User: The target is a peptidylprolyl isomerase from Cryobacterium: MSTSEPSRLVISSTDMQIVLEDGTVAETIAYFDPMVPAVEKITELFGSPPRVDATDGPDATDYEWPGFRLDSDGPAIEPLRPEIFVTVSVAEINDIQLETTDEHQVGDDLRPLADAHPEDSSVYPLESGEELSVKILSVPVETGDADRAFRTGLSADPADGVIRQIHAPEKNFE

The starting nanobody, numbered sequentially like the target, is: QVQLVESGGGLVQVGGSLRLSCVVSGSVSSMGKAGWYRQAPGKRREMVADITRRDSTLYAGSVKGRFTISRDNAKKTSYLQMNNVKPEDTGVYYCRLSARGTYWGQGTQVTVSS

The predicted pose of the binder on its target:
Amino acid sequence: MSTSEPSRLVISSTDMQIVLEDGTVAETIAYFDPMVPAVEKITELFGSPPRVDATDGPDATDYEWPGFRLDSDGPAIEPLRPEIFVTVSVAEINDIQLETTDEHQVGDDLRPLADAHPEDSSVYPLESGEELSVKILSVPVETGDADRAFRTGLSADPADGVIRQIHAPEKNFE
Amino acid sequence: QVQLVESGGGLVQVGGSLRLSCVVSGSVSSMGKAGWYRQAPGKRREMVADITRRDSTLYAGSVKGRFTISRDNAKKTSYLQMNNVKPEDTGVYYCRLSARGTYWGQGTQVTVSS
Repeated sequence: MSTSEPSRLVISSTDMQIVLEDGTVAETIAYFDPMVPAVEKITELFGSPPRVDATDGPDATDYEWPGFRLDSDGPAIEPLRPEIFVTVSVAEINDIQLETTDEHQVGDDLRPLADAHPEDSSVYPLESGEELSVKILSVPVETGDADRAFRTGLSADPADGVIRQIHAPEKNFE
Repeated sequence: QVQLVESGGGLVQVGGSLRLSCVVSGSVSSMGKAGWYRQAPGKRREMVADITRRDSTLYAGSVKGRFTISRDNAKKTSYLQMNNVKPEDTGVYYCRLSARGTYWGQGTQVTVSS
């Protein structure tokens, strides 16, 4: 029986893992898993229920905590479309660190990572400025088409380089 | 209760060196991600350097090549070696620990003089 408490939610290109203080993985939530059980696990982790937004129909339901969202385009279509998409815009909820597999968090400086991976980085214009985006591959998992893999995306304002958002999974288009 | 205490700040001449230390005390089962941040008057606190649980390091562009973060998990201590300091390095330096929850030190002043 574990006496360790959850301390991290680790976001990869294929899943989210609830990791205890001792490093033990207590739960794995794959993006192809059903949404409702995932929402229940995250609710327990964060200690509060989400706001539920089903405005665009039952297959397009958003589950929102302050700074964390699970959303869906509908039931999974294996291996091409996951059911669960996660968007993170804070570093921590309920003492739980929200981070990538390489421990990047909202609030970190993205520019060193972008400089190290120019082929996975882009800067593109927005009406209010520019956005720096870096898409990090986790360990690739074939998802149908032999060479396609999902990614974890990080975005920041190029002027200060501060990560504002982590999103997963993202398809590698083309 | 977890407490972080910075030391090693002070006055340093342009081009000089300074080493900051951050000692973690209290009930922490393991060192998590550790970091150093700084804040100049009238500016937001900004990341200077991070070191992950697996000792991977990340630096702000303004300090890369001049500063080095390291840690000693047995002593529950992280370090920031500041070399070739510039006037823009002046500020209050805070250490951070991300474990179950996020903890900050109270800060140590670094002043770079010409």

Advisor: All structures and binding effects here are predictions from computer-modelled interfaces, not measurements.

User: The binder's Asp50, in CDR2, sits near the like-charged Asp108 of the target. What does Asp50→Tyr do?

Advisor: It is predicted to weaken binding, and the variant has no reliable placement on the target. Removing a possible repulsion seems insufficient, perhaps because the ring is too bulky here.

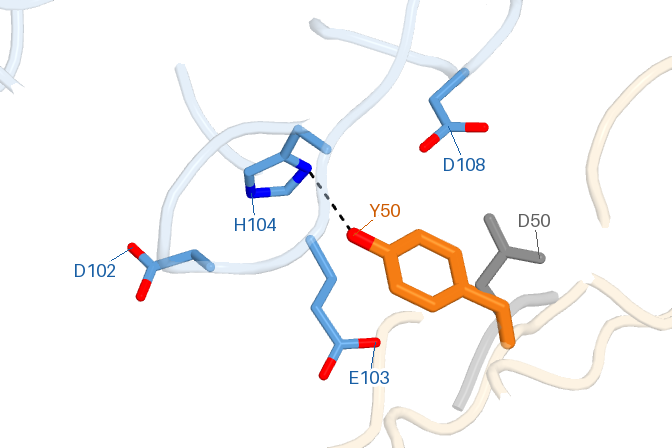
Asp50→Tyr, with the old side chain in gray, the new one in orange, and target Asp102, Glu103, His104 and Asp108 in blue. Dashes in these pictures mark polar contacts in a single prediction; the text counts only contacts that most of the models share.

User: In CDR1, Lys33 forms a salt bridge with target Asp108 and hydrogen bonds with Gln105 and the Glu103 backbone. What about Lys33→Tyr?

Advisor: By the model, this variant is less likely to bind than the starting design. Its pose is uncertain, but tyrosine probably cannot replace a charged amine that serves three partners.

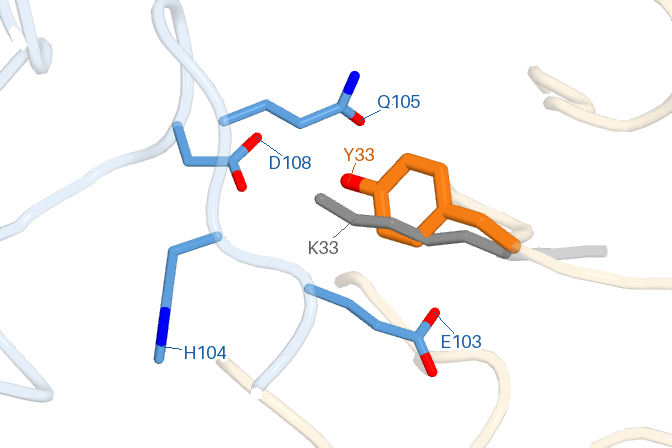
Lys33→Tyr overlaid on the earlier pose, with target Glu103, His104, Gln105 and Asp108.

User: Leu58 in CDR2 rests against target Pro112. How does Leu58→Pro fare?

Advisor: It underperforms the starting design in silico. No clear binding mode emerges; proline may distort the backbone while giving up leucine's nonpolar reach.

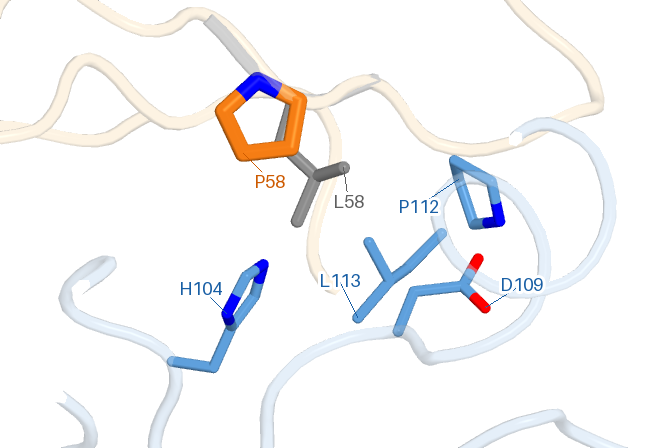
Leu58→Pro overlaid on the earlier pose, with target His104, Asp109, Pro112 and Leu113.

User: Lys33→His + Ser98→Glu changes both the partner of target Asp108 and a CDR3 serine lying against target Gln97. What happens?

Advisor: The pair is expected to hurt, and the complex cannot be modelled with confidence. A mostly neutral histidine and an added carboxylate plausibly suit this acidic surface poorly, though their effects cannot be separated.

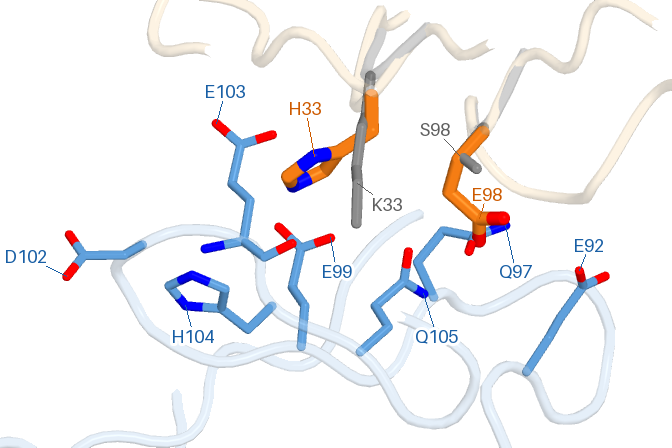
Lys33→His + Ser98→Glu overlaid on the earlier pose, with target residues including Gln97, Glu103 and Gln105.

User: Ser30 in CDR1 only grazes target Glu21. What about Ser30→Asp?

Advisor: This is predicted to strengthen binding and becomes the running best. Asp30 packs against Glu21, and the binder's Ala99 gains a backbone hydrogen bond to target Gln97. Bringing two acids together is no obvious advantage, so the benefit may come from a small shift in seating.

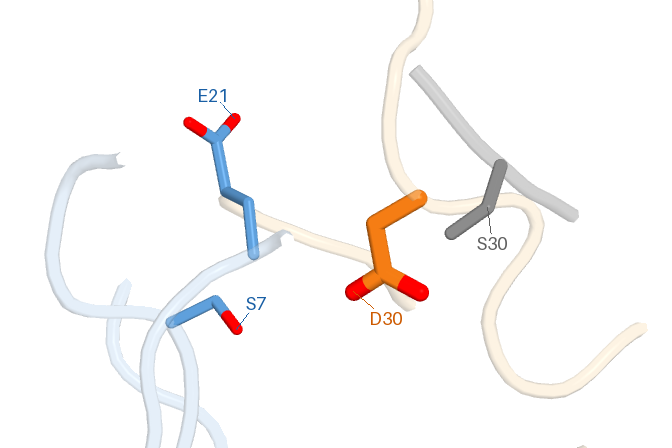
Ser30→Asp beside target Ser7 and Glu21.

User: With Asp30 in place, binder Ser29 hydrogen-bonds to target Glu21, and Leu58 still meets target Pro112. What does Ser29→Glu + Leu58→Val do?

Advisor: It is predicted to destabilize the complex relative to the running best. Without a dependable pose, the cause stays open: glutamate may repel Glu21, or valine may fall short of Pro112.

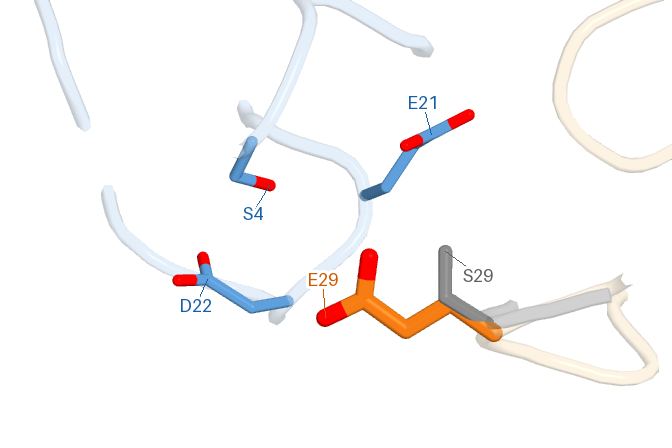
Ser29→Glu beside target Ser4, Glu21 and Asp22.

User: And Ser29→Ala alone, replacing the serine that bonds to target Glu21?

Advisor: Predicted binding is essentially unchanged, so the running best keeps serine. Alanine lies against Glu21; elsewhere, binder Met47 gains contact with target Asp109, and binder Arg44 nears the like-charged target Arg164. The serine's hydrogen bond appears dispensable.

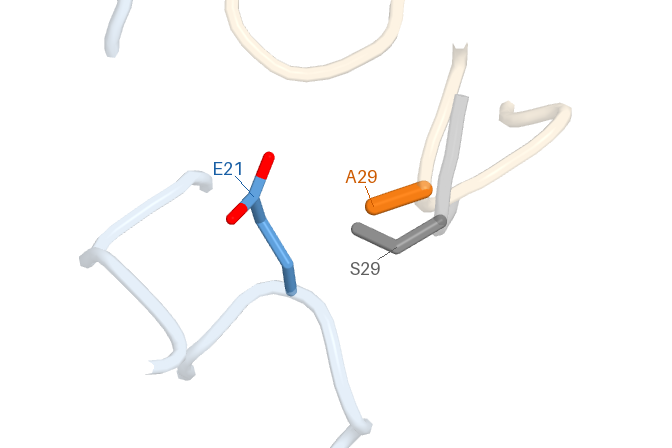
Ser29→Ala beside target Glu21.

User: In CDR2, Thr52 contacts target Glu103, and Arg54 hydrogen-bonds to the backbone of target Thr101. How does Thr52→Val + Arg54→Asn compare?

Advisor: It outperforms the running best in silico, and both substitutions carry forward. Valine, shaped much like threonine, keeps the Glu103 contact, while Asn54 has no consistent partner on the target. These contacts do not explain the gain, and neither substitution can be credited alone.

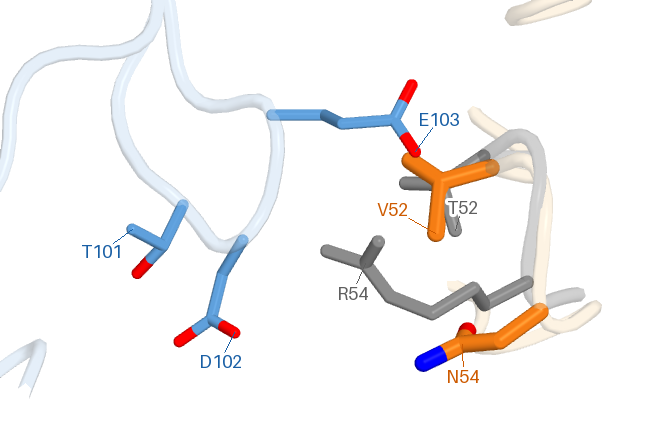
Thr52→Val + Arg54→Asn beside target Thr101, Asp102 and Glu103.

User: What about Leu58→Trp, at the binder's contact with target Pro112?

Advisor: The model finds it about as likely to bind, so leucine stays. Tryptophan spreads across target His104, Pro112 and Leu113. There seems to be room for a large ring, but wider contact brings no predicted advantage.

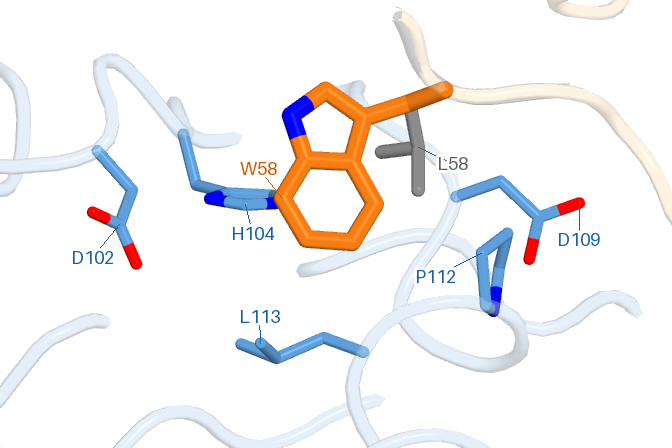
Leu58→Trp beside target residues including His104, Pro112 and Leu113.

User: Gly101 in CDR3 uses its backbone to hydrogen-bond with target Gln97 and the Asp95 backbone. What follows from Gly101→Asn?

Advisor: It is expected to hurt badly. Asparagine only brushes those two residues, and hydrogen bonds from binder Ser29 to target Glu21 and binder Lys33 to target Gln105 disappear. New contacts, including a salt bridge from binder Arg100 to Glu21, do not compensate. A side chain here probably prevents close backbone approach and shifts the binder.

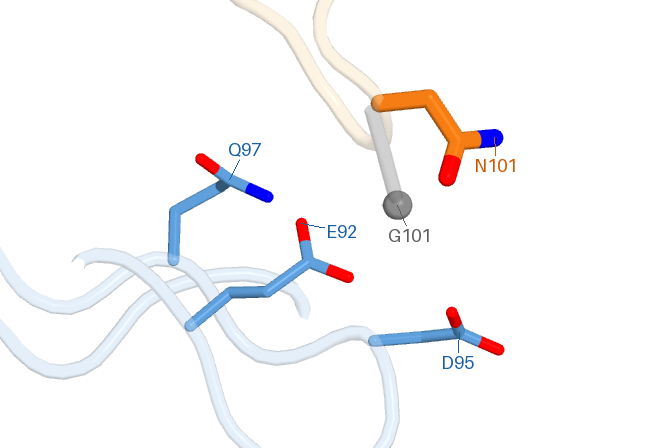
Gly101→Asn beside target Glu92, Asp95 and Gln97.

User: Arg53 in CDR2 forms salt bridges with target Glu99 and Glu103 while lying against the like-charged target Arg8. What about Ser29→Thr + Arg53→Trp, which also changes the serine bonded to target Glu21?

Advisor: This variant is far less likely to bind, by the model, and finds no convincing pose. Losing arginine's salt bridges is the likelier cause, although the conservative threonine substitution is not tested alone.

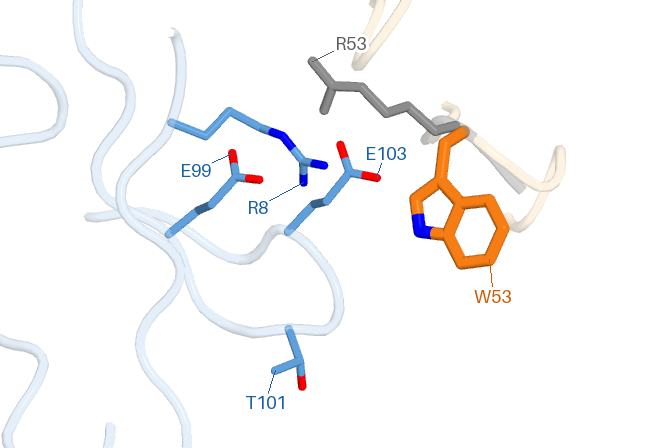
Arg53→Trp overlaid on the earlier pose, with target Arg8, Glu99, Thr101 and Glu103.

User: Binder Ser98 lies against target Gln97. What does Ser98→Asn do?

Advisor: It is predicted to stabilize the complex and joins the running best. Asn98 keeps the Gln97 contact and adds a hydrogen bond to target Gln105. The longer amide side chain probably reaches a partner that serine cannot, without adding negative charge.

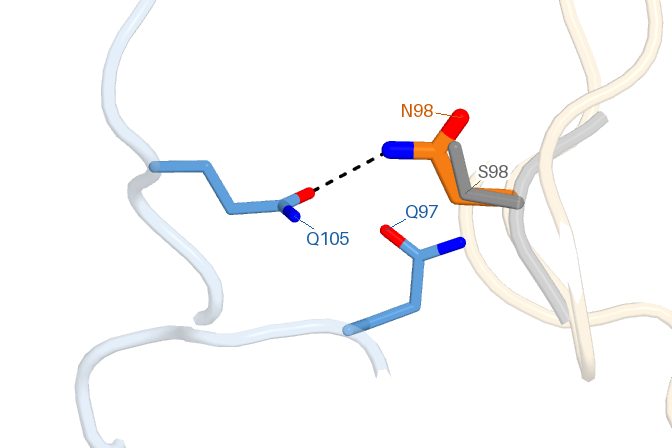
Ser98→Asn beside target Gln97 and Gln105.

User: Arg96 in CDR3 now forms a salt bridge with target Asp108, while binder Arg53 pairs with target Glu99 and Glu103. How about Arg53→Leu + Arg96→Tyr?

Advisor: Binding is predicted to weaken sharply. No trustworthy arrangement emerges, but removing two positive charges plausibly costs much of the attraction to these acids. Each arginine's share is unknown.

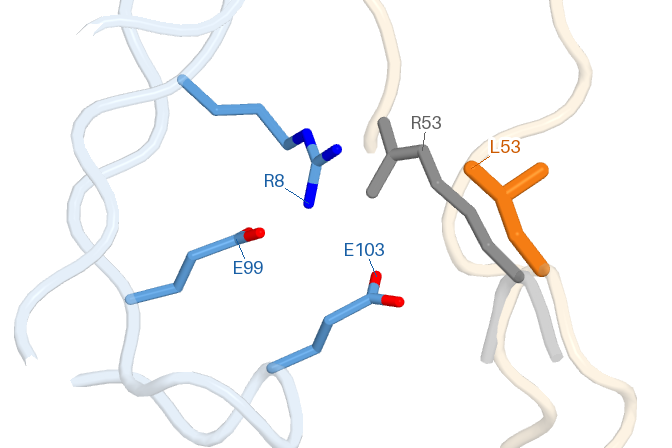
Arg53→Leu overlaid on the earlier pose, with target Arg8, Glu99 and Glu103.

User: What does Gly101→Ile do, where the binder's backbone bonds to target Asp95 and Gln97?

Advisor: It underperforms the running best by a wide margin in silico. Both hydrogen bonds vanish, and isoleucine merely skims target Glu92 and Gln97. Binder Ser29 and Lys33 again lose their bonds to target Glu21 and Gln105, despite added packing elsewhere. The branched side chain may push the loop out of place.

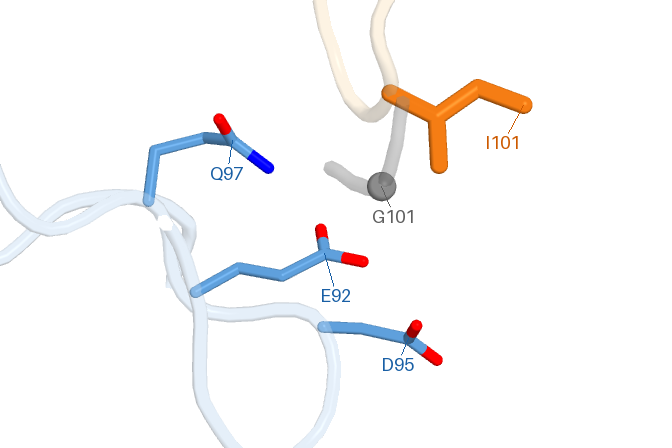
Gly101→Ile beside target Glu92, Asp95 and Gln97.

User: And Gly101→Tyr, at that same backbone contact with target Asp95 and Gln97?

Advisor: It is predicted to destabilize the complex greatly. Tyrosine packs against Asp95 and hydrogen-bonds to it, but glycine's backbone bonds are gone, as is the bond from binder Lys33 to target Gln105. A side-chain bond apparently cannot replace the close backbone fit.

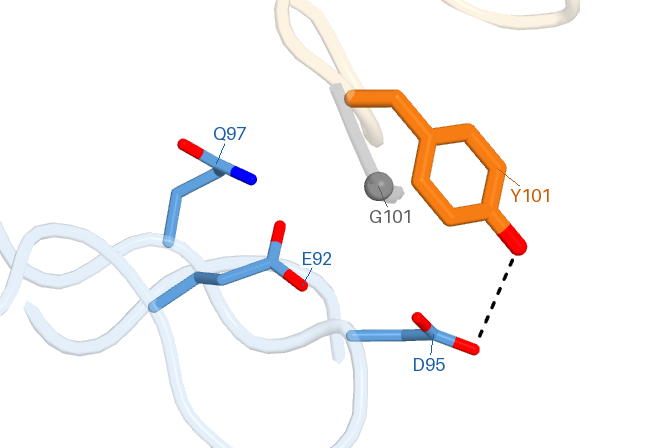
Gly101→Tyr beside target Glu92, Asp95 and Gln97.

User: The backbones of binder Ala99 and Gly101 both bond to target Gln97, and the glycine also bonds to Asp95. What about Ala99→Pro + Gly101→Ala?

Advisor: Together they are expected to hurt severely, and the binder's placement is unresolved. Proline removes a backbone hydrogen-bond donor and restricts the loop, while even a methyl group may crowd position 101. Either could be responsible.

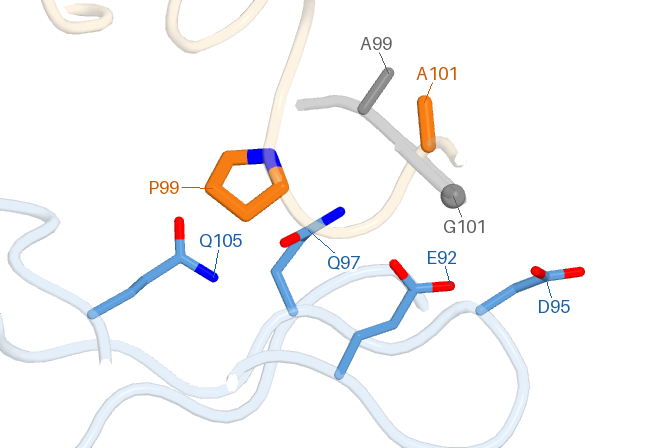
Ala99→Pro + Gly101→Ala overlaid on the earlier pose, with target Glu92, Asp95, Gln97 and Gln105.

User: Which design is best overall?

Advisor: It carries Ser30→Asp + Thr52→Val + Arg54→Asn + Ser98→Asn: QVQLVESGGGLVQVGGSLRLSCVVSGSVSDMGKAGWYRQAPGKRREMVADIVRNDSTLYAGSVKGRFTISRDNAKKTSYLQMNNVKPEDTGVYYCRLNARGTYWGQGTQVTVSS

By the model, it is far more likely to bind than the starting design, with moderate confidence in its interface.

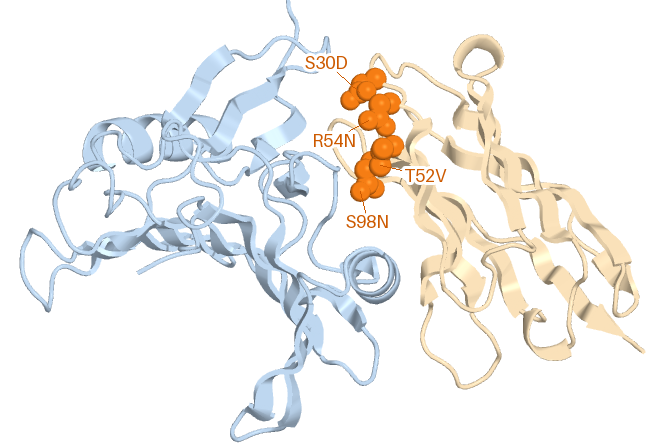
The final complex, with the target in pale blue, the binder in pale orange, and side chains that differ from the start as orange spheres.

User: What does this target want from a binder?

Advisor: The predictions favor positive side chains placed against specific target acids: binder Lys33 and Arg96 at Asp108, Arg53 at Glu99 and Glu103, and Arg100 at Asp95, though no variant probes Arg100. Placement seems to matter more than net charge, since the best design gains Asp30 and loses Arg54.

They also favor a close-fitting CDR3, with glycine at 101, the backbone of 99 bonded to target Gln97, and a neutral amide at 98 reaching target Gln105. Binder position 58 suits a sizeable hydrophobic residue, leucine or tryptophan, against target Pro112. Position 29 accepts serine or alanine, and Val52 and Asn54 are favored as a pair.

The predictions argue against adding a side chain at binder position 101, removing the salt-bridging residues, placing tyrosine at 50, or introducing proline at 58. Glutamate at 29 or 98 and proline at 99 are also suspect, though each appears only alongside another substitution.